# Interface mutations in a minibinder against an Actinokineospora nuclear transport factor 2 family protein

The starting design was a helical minibinder of 89 residues, modelled against the strands and adjoining loops of a nuclear transport factor 2 family protein from Actinokineospora.

Target sequence, possibly a single domain of the protein: MTEINTLIQRWATAEAAGDLPALQEITTPDFTAVGPVGFVLSRDQWLDRYRTGALRTDSITVDDLAVRDHGDTAVAIGRHTMTLAYQGNPTSGEFRVTHLLHRDGHRWRLAGQHLSQIRVPDRARAAQP

Starting binder: SEELKRRARELAYRVLERLFDKLRKGEVDVKAMMEEARRLTRELKKYLRPSEIYDLLHDGLSSQIDTVSPEGKFDAFIFFAAAVQELRK

Predicted complex (target, then binder):
Amino acid sequence: MTEINTLIQRWATAEAAGDLPALQEITTPDFTAVGPVGFVLSRDQWLDRYRTGALRTDSITVDDLAVRDHGDTAVAIGRHTMTLAYQGNPTSGEFRVTHLLHRDGHRWRLAGQHLSQIRVPDRARAAQP
Amino acid sequence: SEELKRRARELAYRVLERLFDKLRKGEVDVKAMMEEARRLTRELKKYLRPSEIYDLLHDGLSSQIDTVSPEGKFDAFIFFAAAVQELRK
């Protein structure tokens, strides 16, 4: 799984650098992103977050990454902790993120991304299971 | 009480209605929007469980999300993220 893990890390690095050429290179032309409240962004709309200067991502930490490889497609699900500033306003969030991956020949690229906001539990469970 | 919970939900609906009026017009001050999300969440926490607040805000945002531009969609996401961050406190 080092190639797909490496691609996810490249994505996180490119987001934190606002690196539009890198983000374009690692995504398919038909890449789409689904946001936590149910909206869909095309690749161009997704890239516009950085192109306009509205978004600065300070860091993305990926934990618990699970990859299922199906040959020419793969699914990567991880827990992402993000810190960012939107229009100069700092914020952070924790998300369950699915990446859909497609291999064109020998190169993996991201074909889709779906974020679900990790919920806050109503009550901490009792200390025992 | 059930009456206080009903009033809390009505407050949320009014805040979201005003938010979407601004989003559709492109008249959003992001700092003010995020602070309003936090204030609303603190008030809702007095009456509702975190899961109820999450569902209320998620459903309220998602029900109108297709009425706004891509920029408005991201603004709504940031509103929701600020609210969820406040829920964790």

Binder helix 3 lay along target Val37 and the target segment from Gln117 to Asp122. Helix 4 covered a largely hydrophobic surface that included target Pro36, Phe39, Tyr86 and Phe95, while helix 2 reached target Tyr86, Gln87 and Asn89.

All structures and outcomes were computed from predicted complexes and their interfaces, not measured. Each round mutated the parent sequence, meaning the best binder so far, and was compared with it.

## Round 1: Asp55Leu

Asp55, in binder helix 3, formed a salt bridge with target Arg119. Replacing it with leucine lowered predicted affinity, and the mutation was dropped. Leu55 found no stable contact, suggesting that a hydrocarbon side chain could not make up for the lost charge pair.

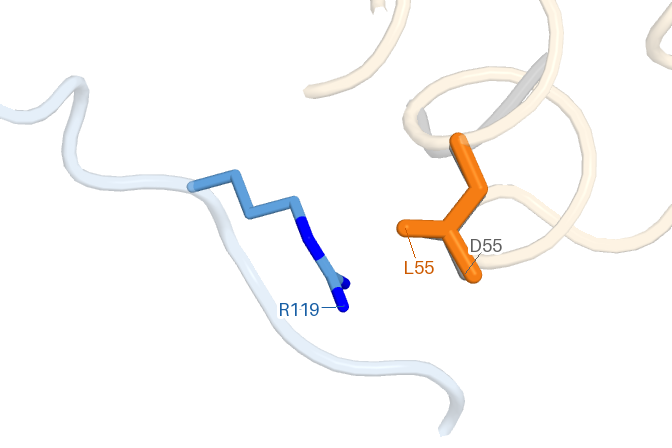
Asp55Leu near target Arg119, with the old side chain in gray, the new one in orange and the target in blue. Here and below, any dashes link polar atoms that lie close in one sampled model; the discussion ignores those that don't recur across predictions.

## Round 2: Arg49Met

Methionine replaced binder Arg49, a loop residue that lay against target Asp122 and formed a salt bridge with it. The variant ranked level with the parent sequence and was not kept. Met49 still touched Asp122, so the charge pairing here probably added little.

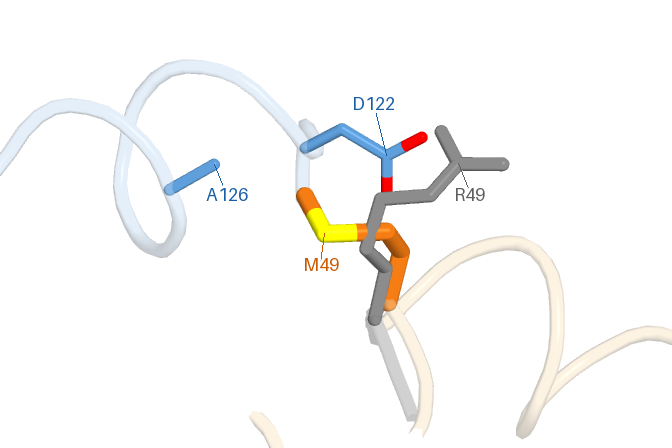
Arg49Met with target Asp122 and Ala126.

## Round 3: Tyr54Phe

Binder Tyr54, in helix 3, rested against target Gln117 and Arg119 and hydrogen-bonded to the Gln117 backbone. The phenylalanine variant scored above the parent sequence and replaced it. Phe54 kept the ring contacts without the hydrogen bond. The hydroxyl may have cost more to strip of water than its bond returned.

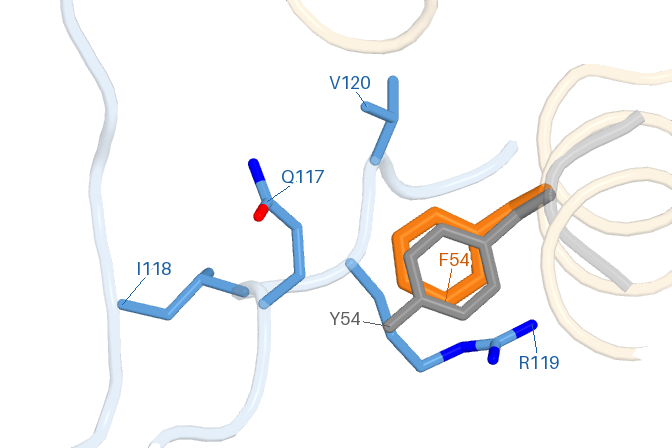
Tyr54Phe beside target Gln117 through Val120.

## Round 4: Met34Ser

Met34, which reached from binder helix 2 to target Asn89, was changed to serine. This mutation was expected to hurt and was discarded. Ser34 had no persistent target contact. Nearby, target Thr91 lost a hydrogen bond from binder Gln85 and gained contact with binder Ile78. Serine was probably too short to bridge the gap at this edge of the interface.

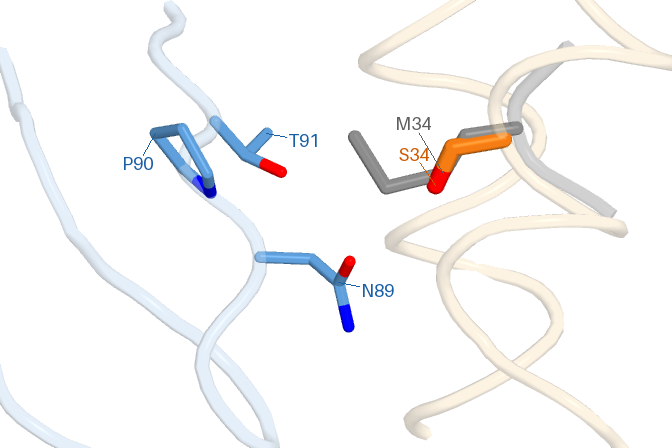
Met34Ser with target Asn89, Pro90 and Thr91.

## Round 5: Phe77Met

In binder helix 4, Phe77 sat among target Pro36, Phe39 and Phe95. Methionine left predicted affinity essentially unchanged, and the parent sequence stood. Met77 retained the contacts with Pro36 and Phe39 but not Phe95. A flexible hydrophobic side chain apparently served about as well as the ring.

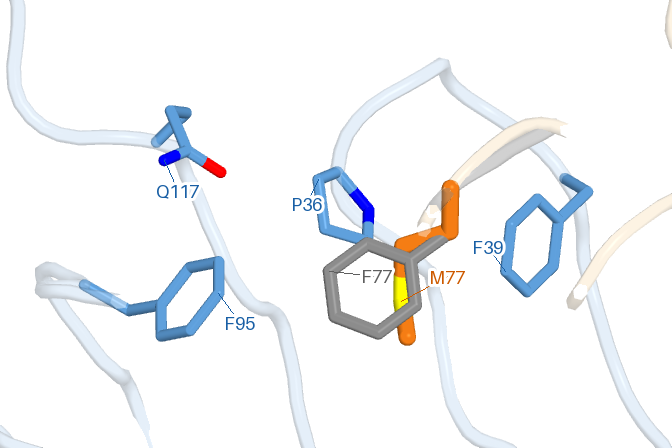
Phe77Met among target Pro36, Phe39, Phe95 and Gln117.

## Round 6: Phe80Met

One turn further along, binder Phe80 contacted target Val37 and Gln117. With methionine there, the design scored about the same and was not adopted. Met80 touched only Val37, which suggests that covering this nonpolar residue was sufficient.

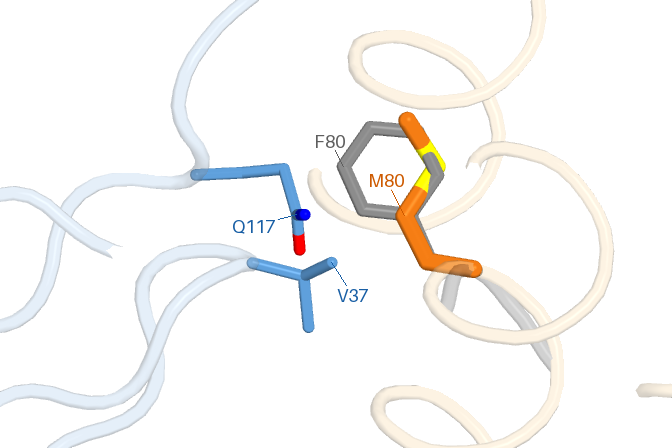
Phe80Met with target Val37 and Gln117.

## Round 7: Arg88Ile

Near the binder's C terminus, Arg88 hydrogen-bonded to the backbone of target Ile118 and leaned on target Val120. The isoleucine variant ranked lower and was set aside. Ile88 preserved the Val120 contact, but its side chain cannot donate a hydrogen bond, so the missing link to the backbone was the likely cause.

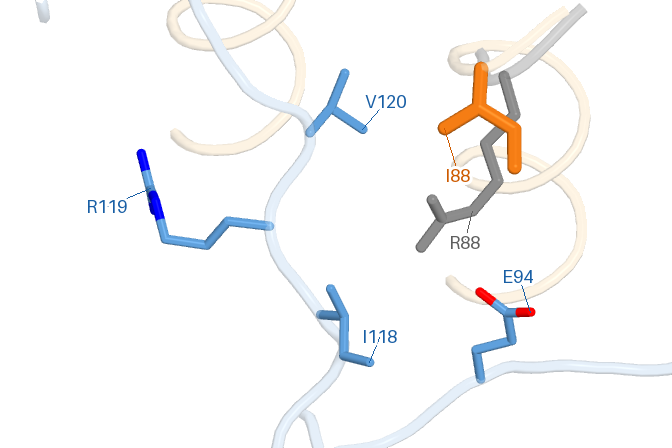
Arg88Ile near target Glu94 and Ile118 through Val120.

## Round 8: Ala81Met and Gln85Glu

Two positions in binder helix 4 changed together. Ala81 had only grazed target Thr91 and Gln117, while Gln85 hydrogen-bonded to target Thr91 and Ser92. Predicted affinity was higher, and both mutations were carried forward.

Met81 extended across target Leu84, Thr91, Ser92, Gly93 and Phe95. Glu85 kept the earlier hydrogen bonds, lay against Thr91 and also bonded to the Ser92 backbone. In helix 2, binder Lys31 and Met34 gained contact with target Asn89 and Thr91, respectively, and binder Arg38 bonded to the backbone of target Pro90. Filling the space left by alanine plausibly contributed, although this round did not separate the mutations.

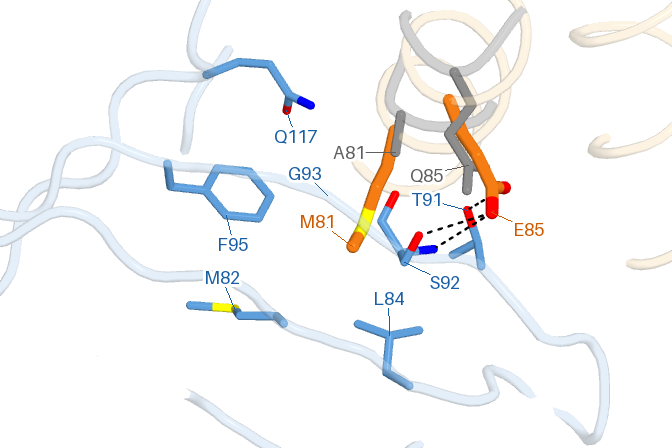
Ala81Met and Gln85Glu with target residues including Leu84, Thr91, Ser92 and Phe95.

## Round 9: Ser51Met

Ser51, near the start of binder helix 3, hydrogen-bonded to target Asp122 through both its side chain and its backbone. The methionine variant scored far below the parent sequence and was rejected. Met51 kept the backbone bond and touched target Arg119, Pro121 and Asp122, but the side-chain bond was gone. Binder Pro50 also lost target Val120, and binder Met81 lost target Gly93. The site appeared to need a small hydrogen-bond donor, and the extra bulk may have disturbed the fit.

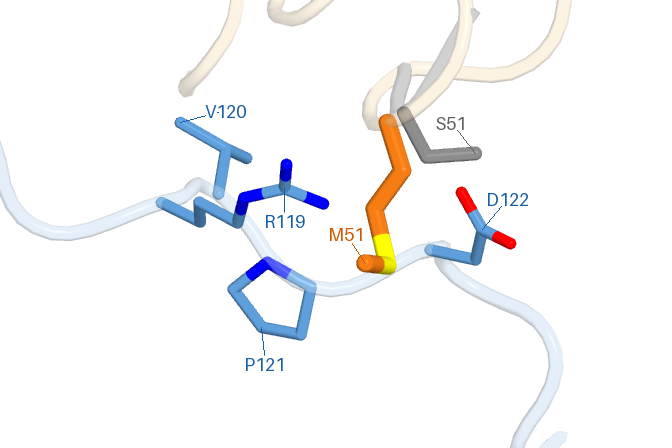
Ser51Met beside target Arg119 through Asp122.

## Round 10: Arg38Ser and Ala82Lys

Binder Arg38, which bonded to the backbone of target Pro90, became serine, and binder Ala82, marginally in contact with target Thr91, became lysine. The ranking hardly moved, so neither was kept. Ser38 made no lasting contact, but Lys82 took over the bond to Pro90, possibly compensating. Binder Ile78 gained target Leu84, while binder Val30 lost target Asn89.

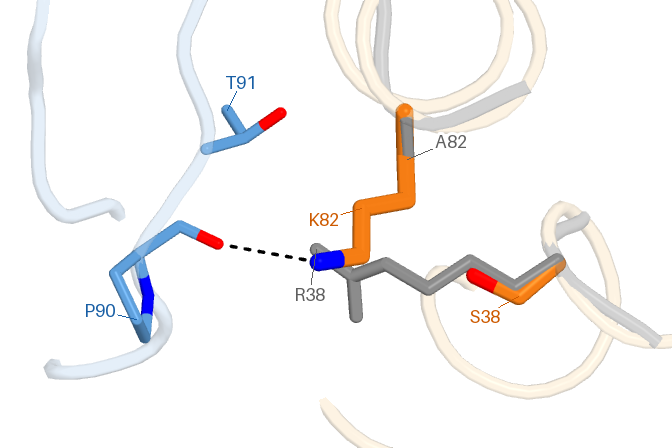
Arg38Ser and Ala82Lys with target Pro90 and Thr91.

## Round 11: Glu71Lys

Lysine reversed the charge of binder Glu71, a helix 4 residue that only brushed target Tyr86. The mutation was expected neither to help nor to hurt and was not retained. Lys71 stayed equally peripheral, probably explaining the indifference to charge. Again, binder Ile78 gained target Leu84 and binder Val30 lost target Asn89.

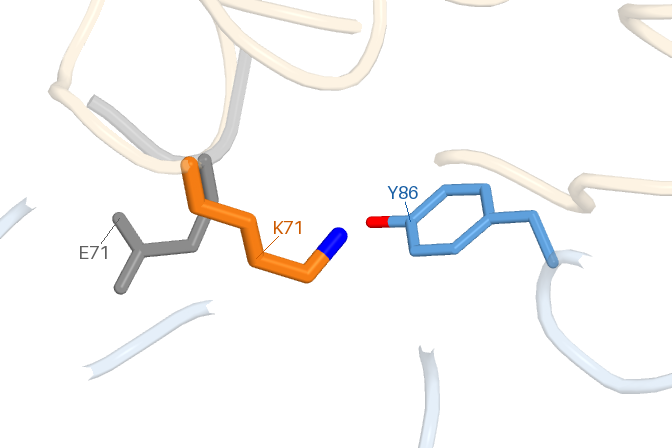
Glu71Lys near target Tyr86.

## Round 12: Ile78Val

Binder Ile78, lying against target Tyr86, was shortened to valine. The variant scored on a par with the parent sequence, which remained in place. Val78 still reached Tyr86, apparently making the extra carbon unnecessary. Binder His58 lost its bond to the backbone of target Pro36, and binder Met81 lost target Gly93, without evident cost.

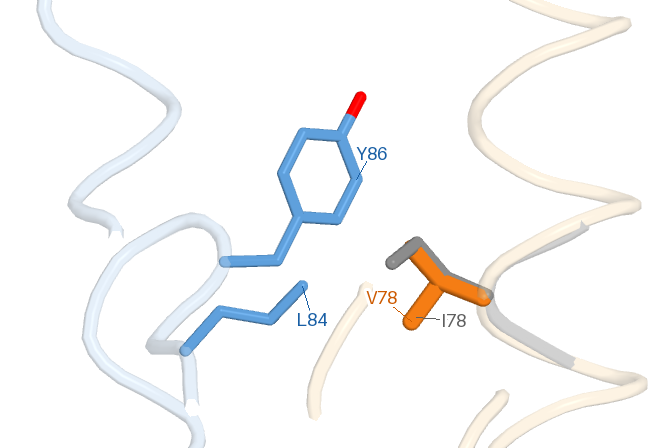
Ile78Val with target Leu84 and Tyr86.

## Round 13: Lys73Gln

Lys73, in binder helix 4, rested on target Phe39. With glutamine there, the design ranked higher and became the parent sequence. Gln73 kept that contact and added a hydrogen bond to the backbone of target Val40, while binder Phe74 gained target Phe39 and Leu41.

An amide can both donate and accept hydrogen bonds, which suits exposed strand backbone. These gains seemingly outweighed the loss of binder Val30's contact with target Asn89, binder Ile65's contact with target Phe39 and binder His58's bond to target Pro36.

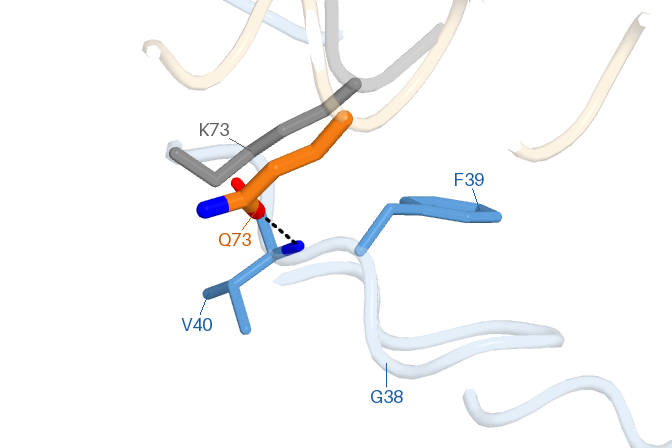
Lys73Gln beside target Gly38, Phe39 and Val40.

## Round 14: Arg49Leu and Pro50Ile

Leucine replaced binder Arg49, the salt-bridge partner of target Asp122, and isoleucine replaced binder Pro50, which touched target Val120 and Asp122. Predicted affinity was similar, and the pair was not adopted. Leu49 scarcely reached Asp122, whereas Ile50 kept proline's contacts and added a backbone hydrogen bond to Asp122. Binder Leu87 lost target Val120. The new bond, plausibly from the amide hydrogen that proline lacks, may have balanced any losses.

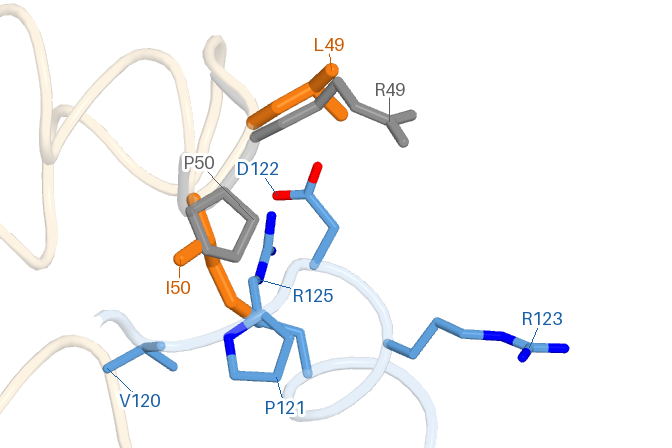
Arg49Leu and Pro50Ile near target Val120 through Arg123.

## Round 15: Leu61Ile and Phe74Val

Binder Leu61, against target Val37, became isoleucine. Binder Phe74, amid target Phe39, Leu41, Arg49 and Tyr86, became valine. The variant was expected to be a much weaker binder and was discarded.

Ile61 still touched Val37, but Val74 reached only Leu41 and Tyr86. Binder His58 also lost target Val37, and binder Gln73 lost its bond to target Val40. Removal of the large ring seemed the likelier cause, although the mutations were not tested separately and both introduced β-branched residues, which helices tend to disfavor.

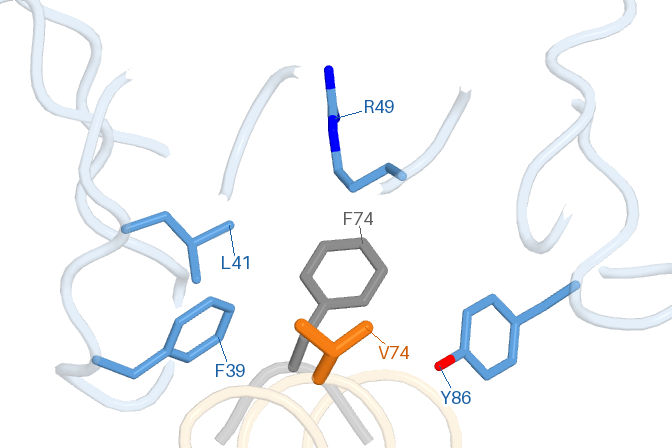
Phe74Val among target Phe39, Leu41, Arg49 and Tyr86.

## Round 16: Ile78Met and Met81Asn

Binder Ile78 contacted target Tyr86, and binder Met81 covered target Leu84, Thr91, Ser92 and Phe95. Changing them to methionine and asparagine, respectively, left the ranking about the same, and the parent sequence stood. Met78 touched both Leu84 and Tyr86, while Asn81 hydrogen-bonded to target Thr91, Gln117 and the Ser92 backbone. Binder Pro50 lost target Asp122. Polar bonds, together with the longer reach of Met78, may have substituted for the lost packing.

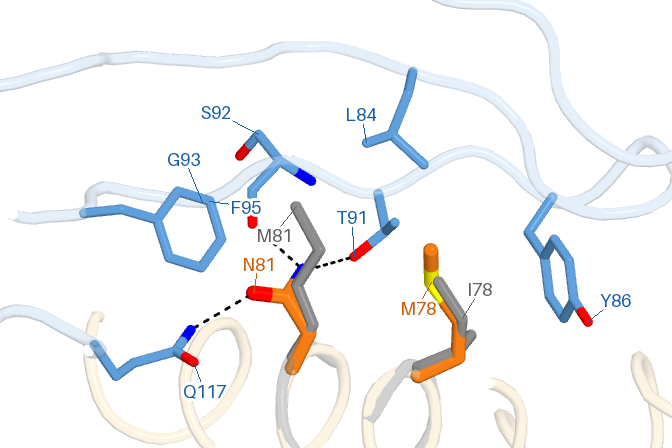
Ile78Met and Met81Asn with target residues including Leu84, Tyr86, Thr91, Ser92 and Gln117.

## Round 17: Glu85Ala

Binder Glu85 hydrogen-bonded to target Thr91 and Ser92. Truncation to alanine had little effect on predicted affinity and was not kept. Ala85 made only glancing contact with those residues. The bonds therefore seemed dispensable, pointing indirectly to Met81 as the larger contributor in round 8.

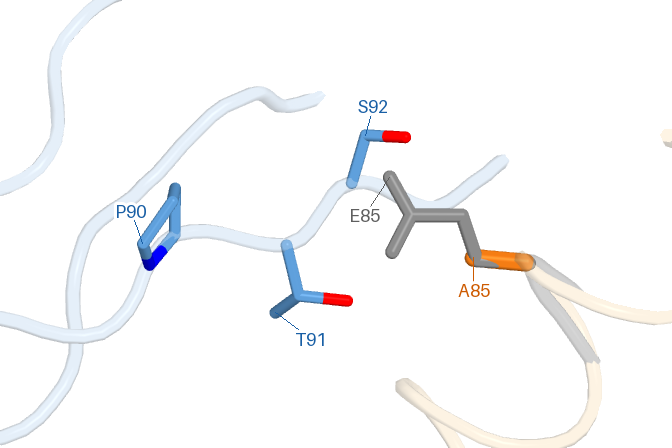
Glu85Ala near target Pro90, Thr91 and Ser92.

## Round 18: Phe54Trp

Binder Phe54, resting on target Gln117 and Arg119, was enlarged to tryptophan. The variant ranked alongside the parent sequence without replacing it. Trp54 kept those contacts and added target Ile118. Either aromatic side chain lacking tyrosine's hydroxyl appeared adequate, with no clear reward for size.

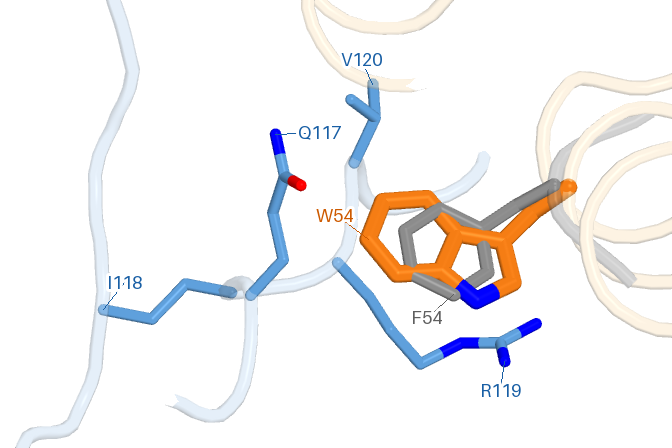
Phe54Trp beside target Gln117 through Val120.

## Round 19: Asp75Ser

Binder Asp75, in helix 4, hydrogen-bonded to target Tyr86. The serine variant scored much like the parent sequence and was not retained. Ser75 lost the bond and only skimmed Tyr86, perhaps leaving water to satisfy the tyrosine hydroxyl.

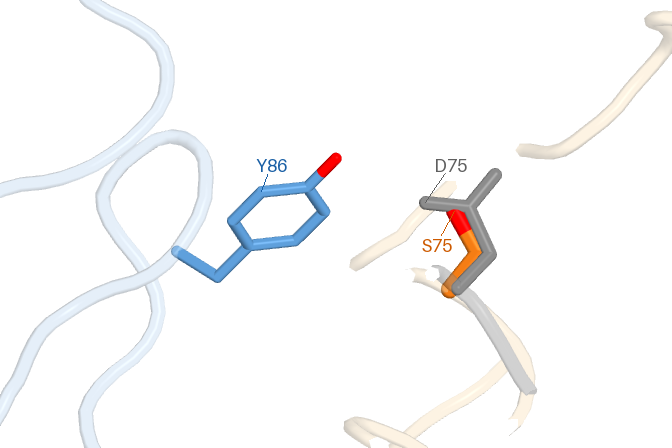
Asp75Ser near target Tyr86.

## The final design

The best design emerged from round 13 and carried Tyr54Phe, Lys73Gln, Ala81Met and Gln85Glu. It ranked far higher than the starting design, and its interface was predicted with confidence.

Final binder: SEELKRRARELAYRVLERLFDKLRKGEVDVKAMMEEARRLTRELKKYLRPSEIFDLLHDGLSSQIDTVSPEGQFDAFIFFMAAVEELRK

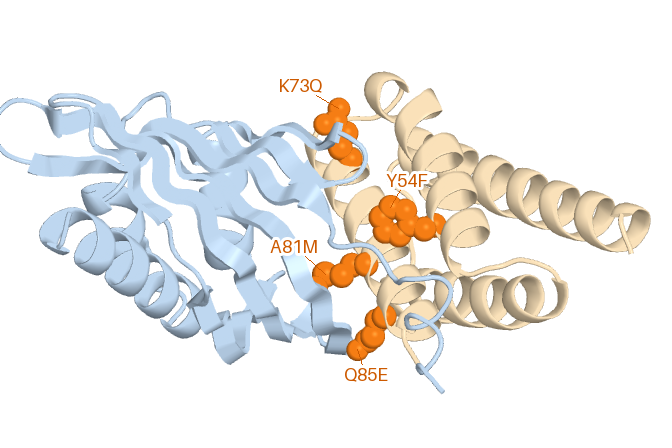
The final complex, with the target in pale blue, the binder in pale orange and side chains that differ from the start as orange spheres.

## What the predictions favor against this target

In binder helix 4, the predictions favored hydrophobic coverage of the target's strands: probably a large ring at 74 against target Phe39, Leu41 and Tyr86, and phenylalanine or methionine at 77 and 80. Glutamine at 73 reached the backbone of target Val40. Binder position 81 appeared to want a side chain that engages target Thr91 and Ser92, either methionine or, alongside Met78, asparagine.

Along target Gln117 to Asp122, the favored binder offered serine at 51, phenylalanine or tryptophan at 54, aspartate at 55 and arginine at 88. In helix 2, a long side chain at 34 maintained contact with target Asn89. Binder positions 49, 71, 75, 78 and 85 tolerated the substitutions tried, even where a polar bond was lost.

The predictions argued against hydrophobic replacements at binder positions 55, 88 and especially 51, against shortening Met34, and against combining isoleucine at 61 with valine at 74.